Nanobody substitutions against a general stress protein from Bacillota

Target, general stress protein: MTVVKSYINDESLERDINKLKELNIDPTDVFVLSHDDDRTARIVEHTDYNNIDYNNKDIGKAFDKQGDELRAKLIEIGLSKADAEDYEEKMDEGKVFLISKDDKAKEVLE

Starting nanobody, numbered sequentially rather than by an antibody scheme: QVQLVESGGGLVQAGGTLKLSCAASGSNGVPDWTAWYRQAPGKQRELVASINKGGNTEYADSVKGRFTISKDNAENTLYLRMNSLKPEDTAVYYCKAVTLEGGRWTGYWGQGTQVTVSS

Predicted structure:
Amino acid sequence: MTVVKSYINDESLERDINKLKELNIDPTDVFVLSHDDDRTARIVEHTDYNNIDYNNKDIGKAFDKQGDELRAKLIEIGLSKADAEDYEEKMDEGKVFLISKDDKAKEVLE
Amino acid sequence: QVQLVESGGGLVQAGGTLKLSCAASGSNGVPDWTAWYRQAPGKQRELVASINKGGNTEYADSVKGRFTISKDNAENTLYLRMNSLKPEDTAVYYCKAVTLEGGRWTGYWGQGTQVTVSS
Repeated sequence: MTVVKSYINDESLERDINKLKELNIDPTDVFVLSHDDDRTARIVEHTDYNNIDYNNKDIGKAFDKQGDELRAKLIEIGLSKADAEDYEEKMDEGKVFLISKDDKAKEVLE
Repeated sequence: QVQLVESGGGLVQAGGTLKLSCAASGSNGVPDWTAWYRQAPGKQRELVASINKGGNTEYADSVKGRFTISKDNAENTLYLRMNSLKPEDTAVYYCKAVTLEGGRWTGYWGQGTQVTVSS
């Protein structure tokens, strides 16, 4: 079951990433996604976790728009088409998403 | 490049014991996270047990108290001791290792070893 939380405040996201580190979750099941790759990379770099892989599982397919790439990635992670469209729209509003395919993340993300 | 080779699978009667091994090669050091997964016919692959670099372990609820994950860092080998086996434990068991490579977590999988538990 996929756990999703959105953030406007980078410091809140960084604290949650650090809490997630302590749960012994498969690191390849954790994703940090936004429309702003540089912001996402800076957030990940500021955590005590050396790098949570914002799983670069080949968004490098030839897409016409960045929004199409993000929606395709969200569907690949396991989200419904409707949820992927909704979350990508919220990323347009400046939100960053933390996603875990392991539902143990609920213990710290609420 | 990390290569993983599982062994120790086979046919066993319900209530029996097996020990799976996963030998890792090509790694520059101890992987950051290692685990056993399994996949029964017609089902999705599921996490069975995991152990991180610090030695912390986690288990699926369905195997707690019956299975034990361990590792030997000197031999770069991951183990799964399976006690009190049940027919529903029948699956292909896969070893996974995750390492941090170039700022990204990379997962490596073994080819799998079949475990069959007869009633």

Every structure and effect on binding here is a computed estimate, plausible perhaps, but never measured.

Candidate 1. W33→Y + K96→S is predicted to be deleterious relative to the starting nanobody, which remains the current lead. The binder trades an indole in CDR1 for a smaller phenol, and a long cationic side chain in CDR3 for a short hydroxyl. Neither design is placed reliably on the target, so no particular contact explains the result.

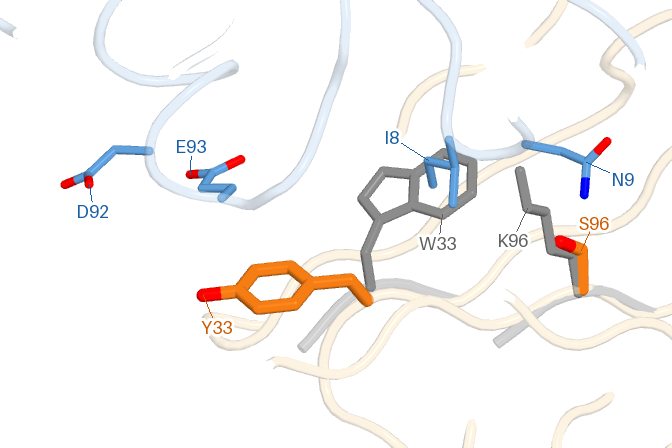
Binder W33→Y + K96→S near target I8, N9, D92 and E93, with the old binder overlaid on the new pose, old side chains in gray, new ones in orange and target residues in blue. The close-ups each come from a single predicted structure, whose polar contacts are dashed; some don't hold up in repeat predictions, and the text doesn't count them.

Candidate 2. N52→K + G103→Y underperforms the current lead in silico. CDR2 gains a positive charge, while a flexible CDR3 glycine becomes a bulky aromatic. The binding mode is still uncertain, and the cost could lie with either substitution.

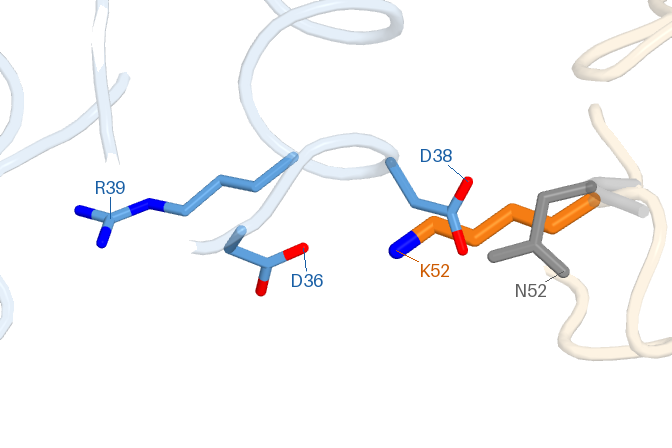
Binder N52→K near target D36, D38 and R39, overlaid in the candidate's pose.

Candidate 3. W33→K + T57→N is expected to reduce affinity. A flexible, charged chain replaces the broad aromatic face in CDR1, and an amide replaces a branched hydroxyl side chain in CDR2. Lost packing surface is one possible cause, but there is no dependable complex to check it against.

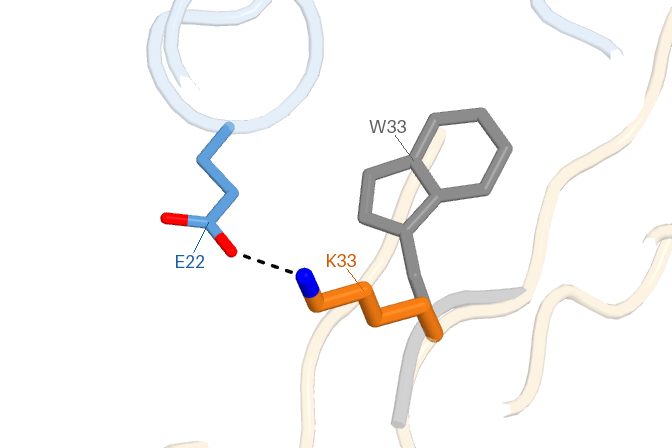
Binder W33→K beside target E22, with the old binder superimposed on the new pose.

Candidate 4. For K96→N + W105→Y, the predicted effect is deleterious. Both substitutions fall in CDR3, one removing a positive charge and the other keeping an aromatic ring of smaller size. With the nanobody's placement unresolved, contacts offer no explanation.

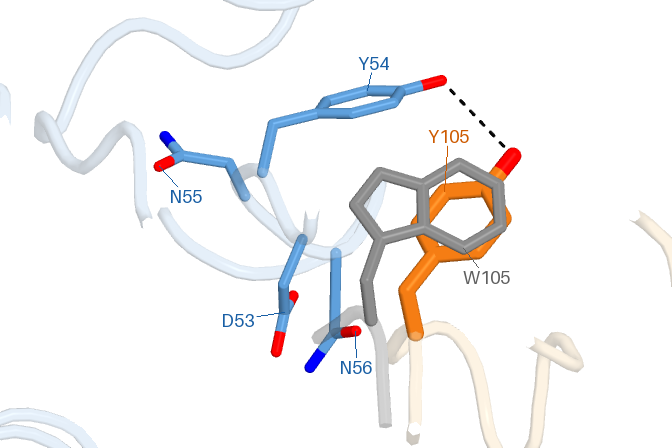
Binder W105→Y with target D53, Y54, N55 and N56, overlaid in the candidate's pose.

Candidate 5. In silico, W33→K + S50→Y underperforms the starting sequence. Lysine again displaces the CDR1 tryptophan, this time alongside a new aromatic in CDR2. The added ring does not rescue the design, and no trustworthy binding mode emerges.

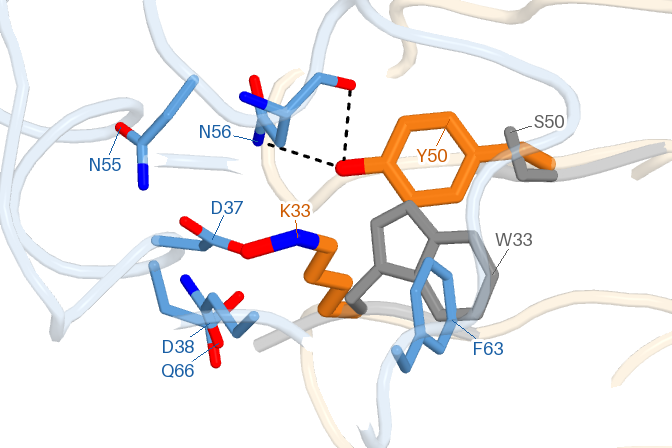
Binder W33→K + S50→Y among target D37, D38, N55, N56, F63 and Q66, overlaid in the new pose.

Candidate 6. Reduced affinity is expected from E58→K + K96→L. The first substitution reverses a charge in CDR2, and the second makes a charged CDR3 position hydrophobic. Serine, asparagine and leucine at binder position 96 have now all appeared in unsuccessful pairs, which hints at a role for the lysine, although the models are too uncertain to show one.

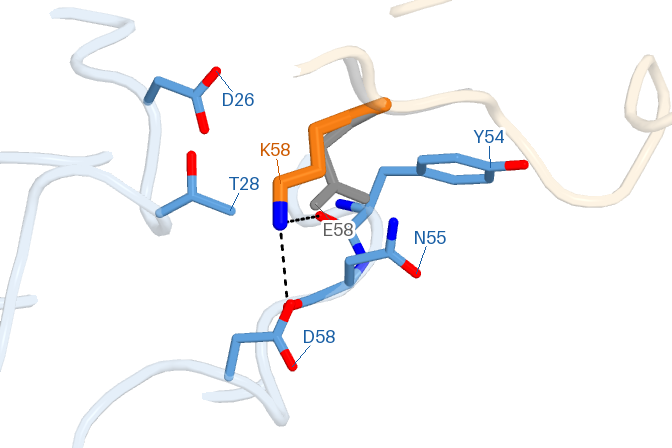
Binder E58→K near target D26, T28, Y54, N55 and D58, overlaid in the candidate's pose.

Candidate 7. W33→H + N52→H is predicted to be deleterious. Histidine keeps a flat ring in CDR1, though smaller and more polar than tryptophan, and introduces another in CDR2. The orientation on the target remains doubtful, so the structural cause is unknown.

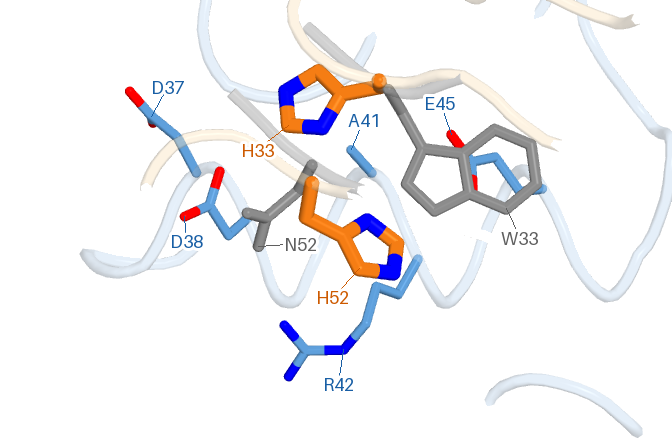
Binder W33→H + N52→H by target D37, D38, A41, R42 and E45, overlaid in the new pose.

Candidate 8. With K96→Q + R104→D, the nanobody underperforms the current lead in silico. CDR3 loses two positive charges and gains a negative one. That may suit this acid-rich target poorly, but the inference rests on composition alone, since the complex is not resolved.

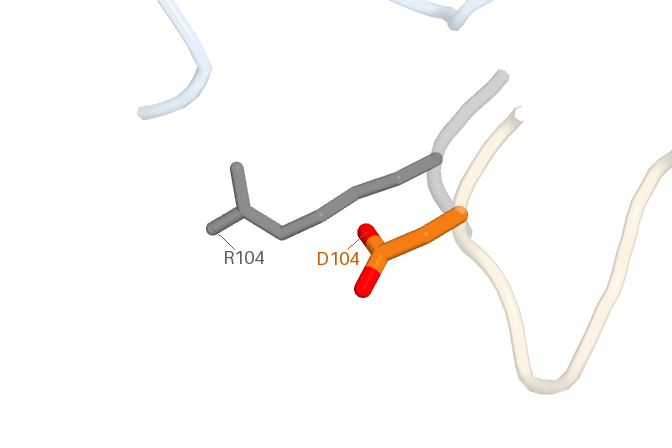
Binder R104→D, overlaid in the candidate's pose, with no target residue near enough to draw.

Candidate 9. W33→E + R104→Y is expected to lower affinity, leaving the starting nanobody as the current lead. This pair also makes the binder more negative, again without a credible placement. Tyrosine, lysine, histidine and glutamate at binder position 33 have all fared worse, suggesting a preference for tryptophan, though each came with a second substitution.

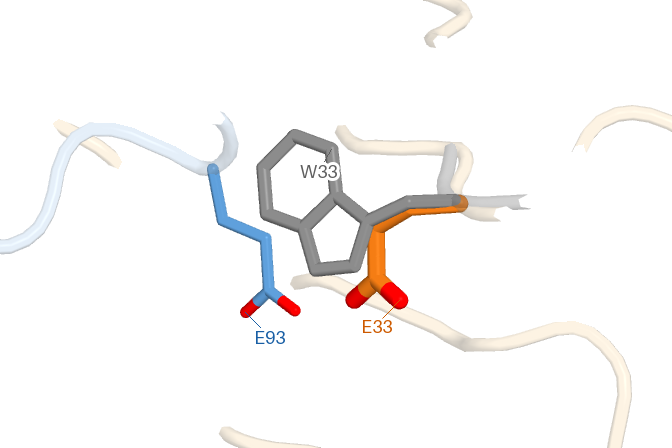
Binder W33→E next to target E93, with the old binder superimposed on the new pose.

Candidate 10. G102→S + W105→Y is predicted to be beneficial and becomes the current lead. A well-defined complex now appears. In CDR3, binder Y105 lies against target P27, D53, Y54 and N55 and hydrogen-bonds to the backbone of D53 and Y54, roles suited to a ring tipped with a hydroxyl. Binder S102 makes no consistent contact, although replacing glycine may restrain the loop. The same tyrosine fared worse in candidate 4, so the gain may depend on keeping K96, adding S102, or both.

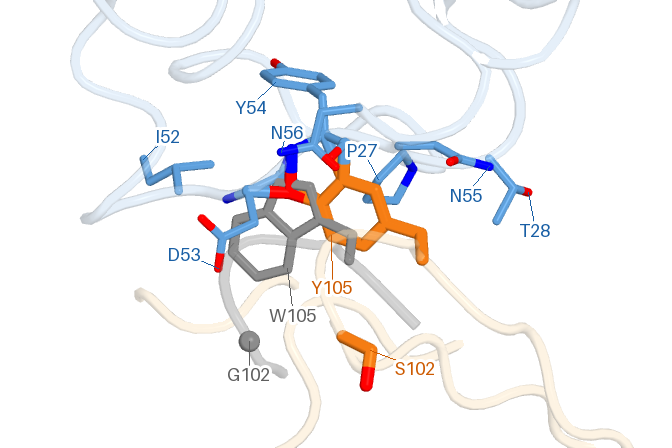
Binder G102→S + W105→Y with target P27, T28 and the stretch from I52 to N56.

Candidate 11. V98→Y + Y105→I is expected to reduce affinity sharply. In the current lead, binder V98 rests on target P27 and T28, and binder Y105 shares that proline. After these CDR3 substitutions the binding mode becomes uncertain. Tyrosine may be too large for the valine's space, while isoleucine supplies neither the ring nor the hydroxyl of Y105.

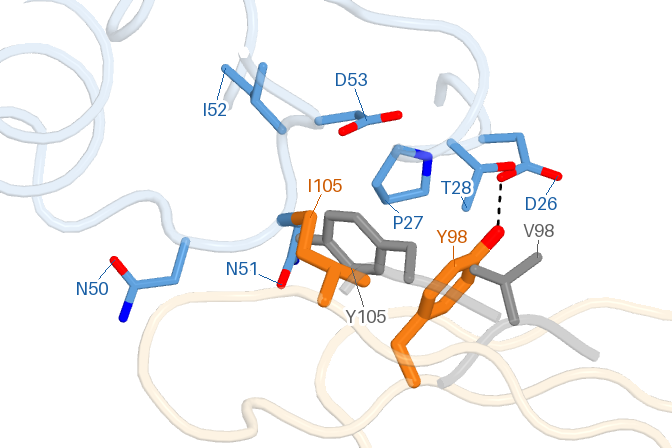
Binder V98→Y + Y105→I near target D26, P27, T28 and N50 through D53.

Candidate 12. N52→K + L100→F underperforms by a wide margin in silico. Beforehand, binder N52 in CDR2 sits against target N24, and binder L100 in CDR3 against target D53. Both replacements are larger and could crowd those contacts. The candidate cannot be positioned reliably, however, so crowding remains a guess.

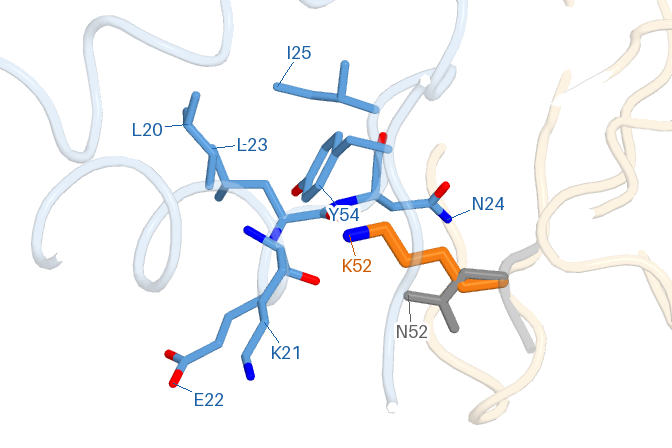
Binder N52→K laid onto the earlier pose, near target L20 through I25 and Y54.

Candidate 13. The prediction for V98→I + Y105→L is strongly deleterious. Binder position 98, next to target P27 and T28, grows by only one carbon, yet the defined pose is lost again. As in candidate 11, an aliphatic residue replaces Y105, suggesting that hydrophobicity alone is insufficient there. Both candidates also enlarge V98, so a tight fit at that position is an equally open explanation.

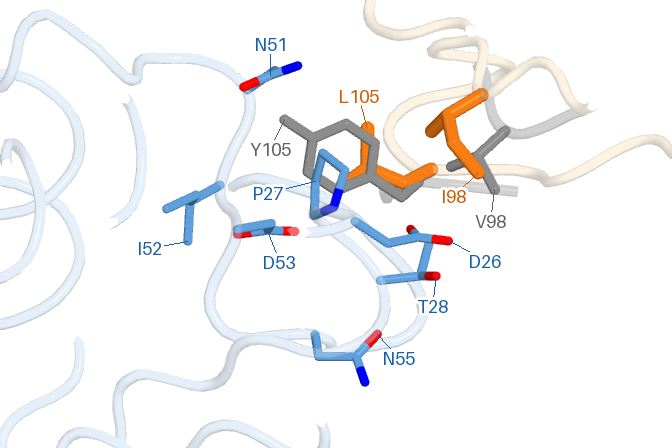
Binder V98→I + Y105→L with target D26, P27, T28, N51, I52, D53 and N55.

Candidate 14. A large loss of affinity is expected for W33→K + Y105→N. In the current lead, binder W33 hydrogen-bonds to target N24 and covers I25, D26 and P27, while binder Y105 spans target P27 and the D53 to N55 segment. Lysine and asparagine can form hydrogen bonds but lack broad, flat faces. Removing both rings from around the proline plausibly explains why no convincing complex remains.

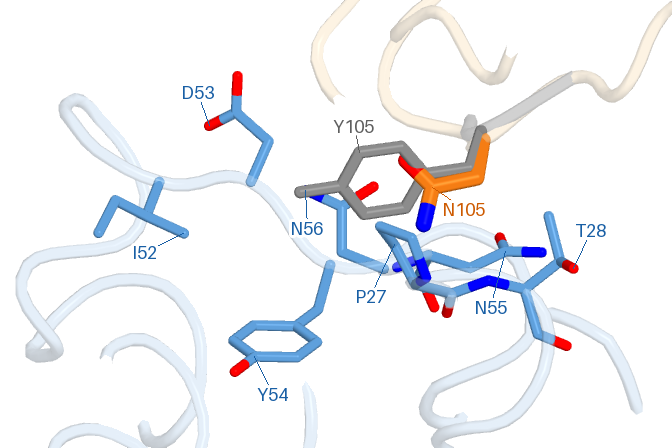
Binder Y105→N laid onto the earlier pose, beside target P27, T28 and I52 through N56.

Candidate 15. E58→R + G103→R is expected to enhance affinity greatly, and both substitutions are carried forward. In CDR2, binder E58 simply leaned on target N24. R58 keeps that contact, hydrogen-bonds to the N24 backbone and forms a salt bridge with target D102. It also lies against target K104, apparently tolerating the like charge. In CDR3, the main-chain hydrogen bond between binder G103 and target K57 gives way to one from the R103 backbone to target N51. The pose shifts: binder K96 gains a hydrogen bond to target T28, binder Y105 leaves target D53 and meets Y49, and binder S50 loses its backbone hydrogen bond to target N24. The salt bridge is an attractive explanation, but its effect cannot be separated from that of R103 or the repositioning.

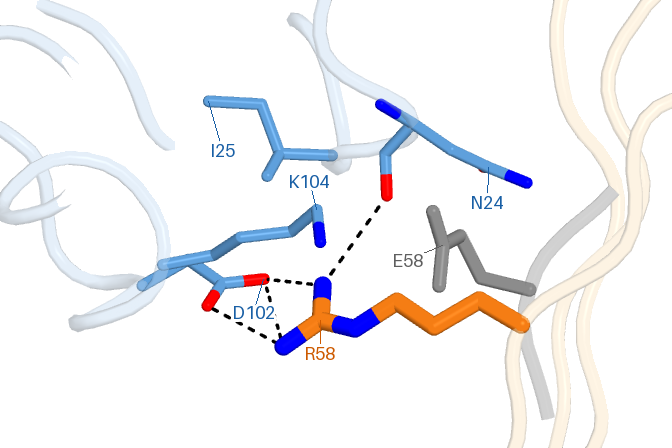
Binder E58→R with target N24, I25, D102 and K104.

Candidate 16. D32→T + Y105→W underperforms the current lead in silico. Neither aspartate nor threonine at binder position 32 in CDR1 engages the target consistently. Binder Y105 nestles among target P27, Y49, N51 and I52, whereas W105 meets target T28, D53 and N55 in a shifted pose. The larger indole may not fit the tyrosine's site, though an indirect effect of T32 is also possible.

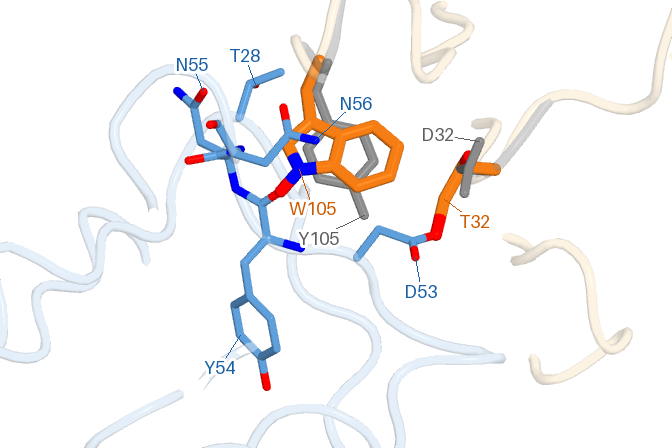
Binder D32→T + Y105→W with target T28 and D53 through N56, overlaid in the candidate's pose.

Candidate 17. N52→V + N56→G outperforms candidate 15 in silico and takes over as the current lead. Both CDR2 positions face target N24. Binder N52 only grazed it, while V52 sits firmly against it, and binder W33 gains packing there too. Position 56 hydrogen-bonds to N24 through its backbone, so glycine preserves that bond. A compact nonpolar side chain and the removal of a nearby amide may together let the binder close more snugly around this residue.

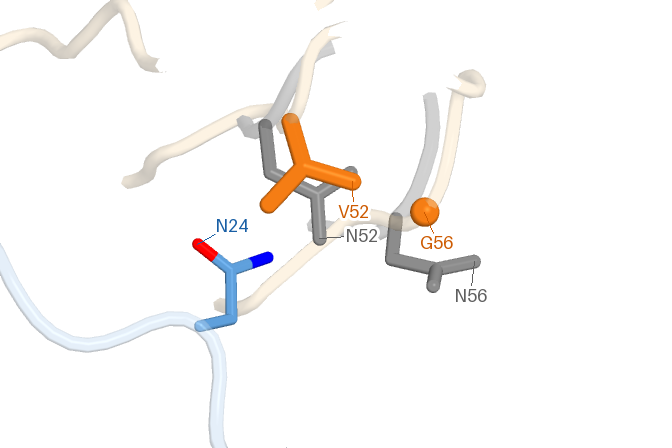
Binder N52→V + N56→G around target N24.

Candidate 18. R103→Q + G107→I is predicted to be strongly deleterious and is not retained. In CDR3, binder I107 makes fuller contact with target T28 than glycine did, but Q103 disengages, losing the backbone hydrogen bond to target N51. Other hydrogen bonds go too: binder K96 to target T28, binder R104 to target Y54, and the main-chain link from binder Y105 to target N51. This suggests a disturbance of the whole loop, perhaps from crowding near T28, the loss of glycine's flexibility or the missing arginine.

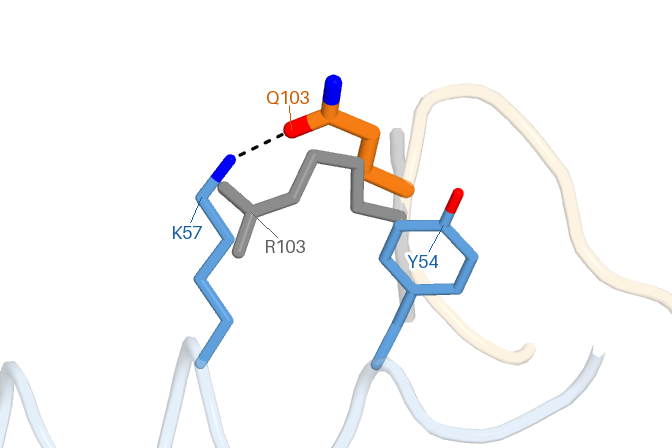
Binder R103→Q near target Y54 and K57, overlaid in the candidate's pose.

The best design overall is candidate 17, which far outperforms the starting nanobody in silico and has a confidently modelled interface. It carries N52→V + N56→G + E58→R + G102→S + G103→R + W105→Y.

Final nanobody: QVQLVESGGGLVQAGGTLKLSCAASGSNGVPDWTAWYRQAPGKQRELVASIVKGGGTRYADSVKGRFTISKDNAENTLYLRMNSLKPEDTAVYYCKAVTLESRRYTGYWGQGTQVTVSS

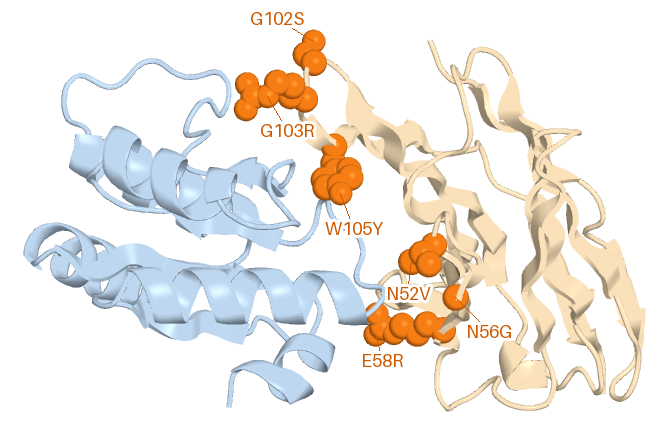
The whole final complex, with the target in pale blue, the binder in pale orange and side chains that differ from the start as orange spheres.

The predictions favor a binder that holds the target's N24 to T28 loop and the neighboring Y49 to Y54 segment together. Target P27 calls for rings and compact nonpolar surface, supplied by binder W33, Y105 and V98. Target N24 is enclosed by binder W33, S50, V52, G56 and R58, which combine close packing with hydrogen bonds. Cationic side chains suit the nearby acids: binder R58 pairs with target D102, and binder K96 pairs with target D26 while hydrogen-bonding to T28. The binder's framework Y37 also hydrogen-bonds to D26.

Along the second segment, the models favor a CDR3 that lays L100 and Y105 against target N51, offers that residue the backbones of R103 and Y105, and brings R104 onto target Y54. They disfavor replacing binder W33 or K96, exchanging Y105 for an aliphatic, an amide or a larger ring, adding bulk at 98, 100 or 107, placing lysine at 52, and removing the arginines at 103 or 104. Because every substitution came in a pair, each of these single-position preferences remains an inference.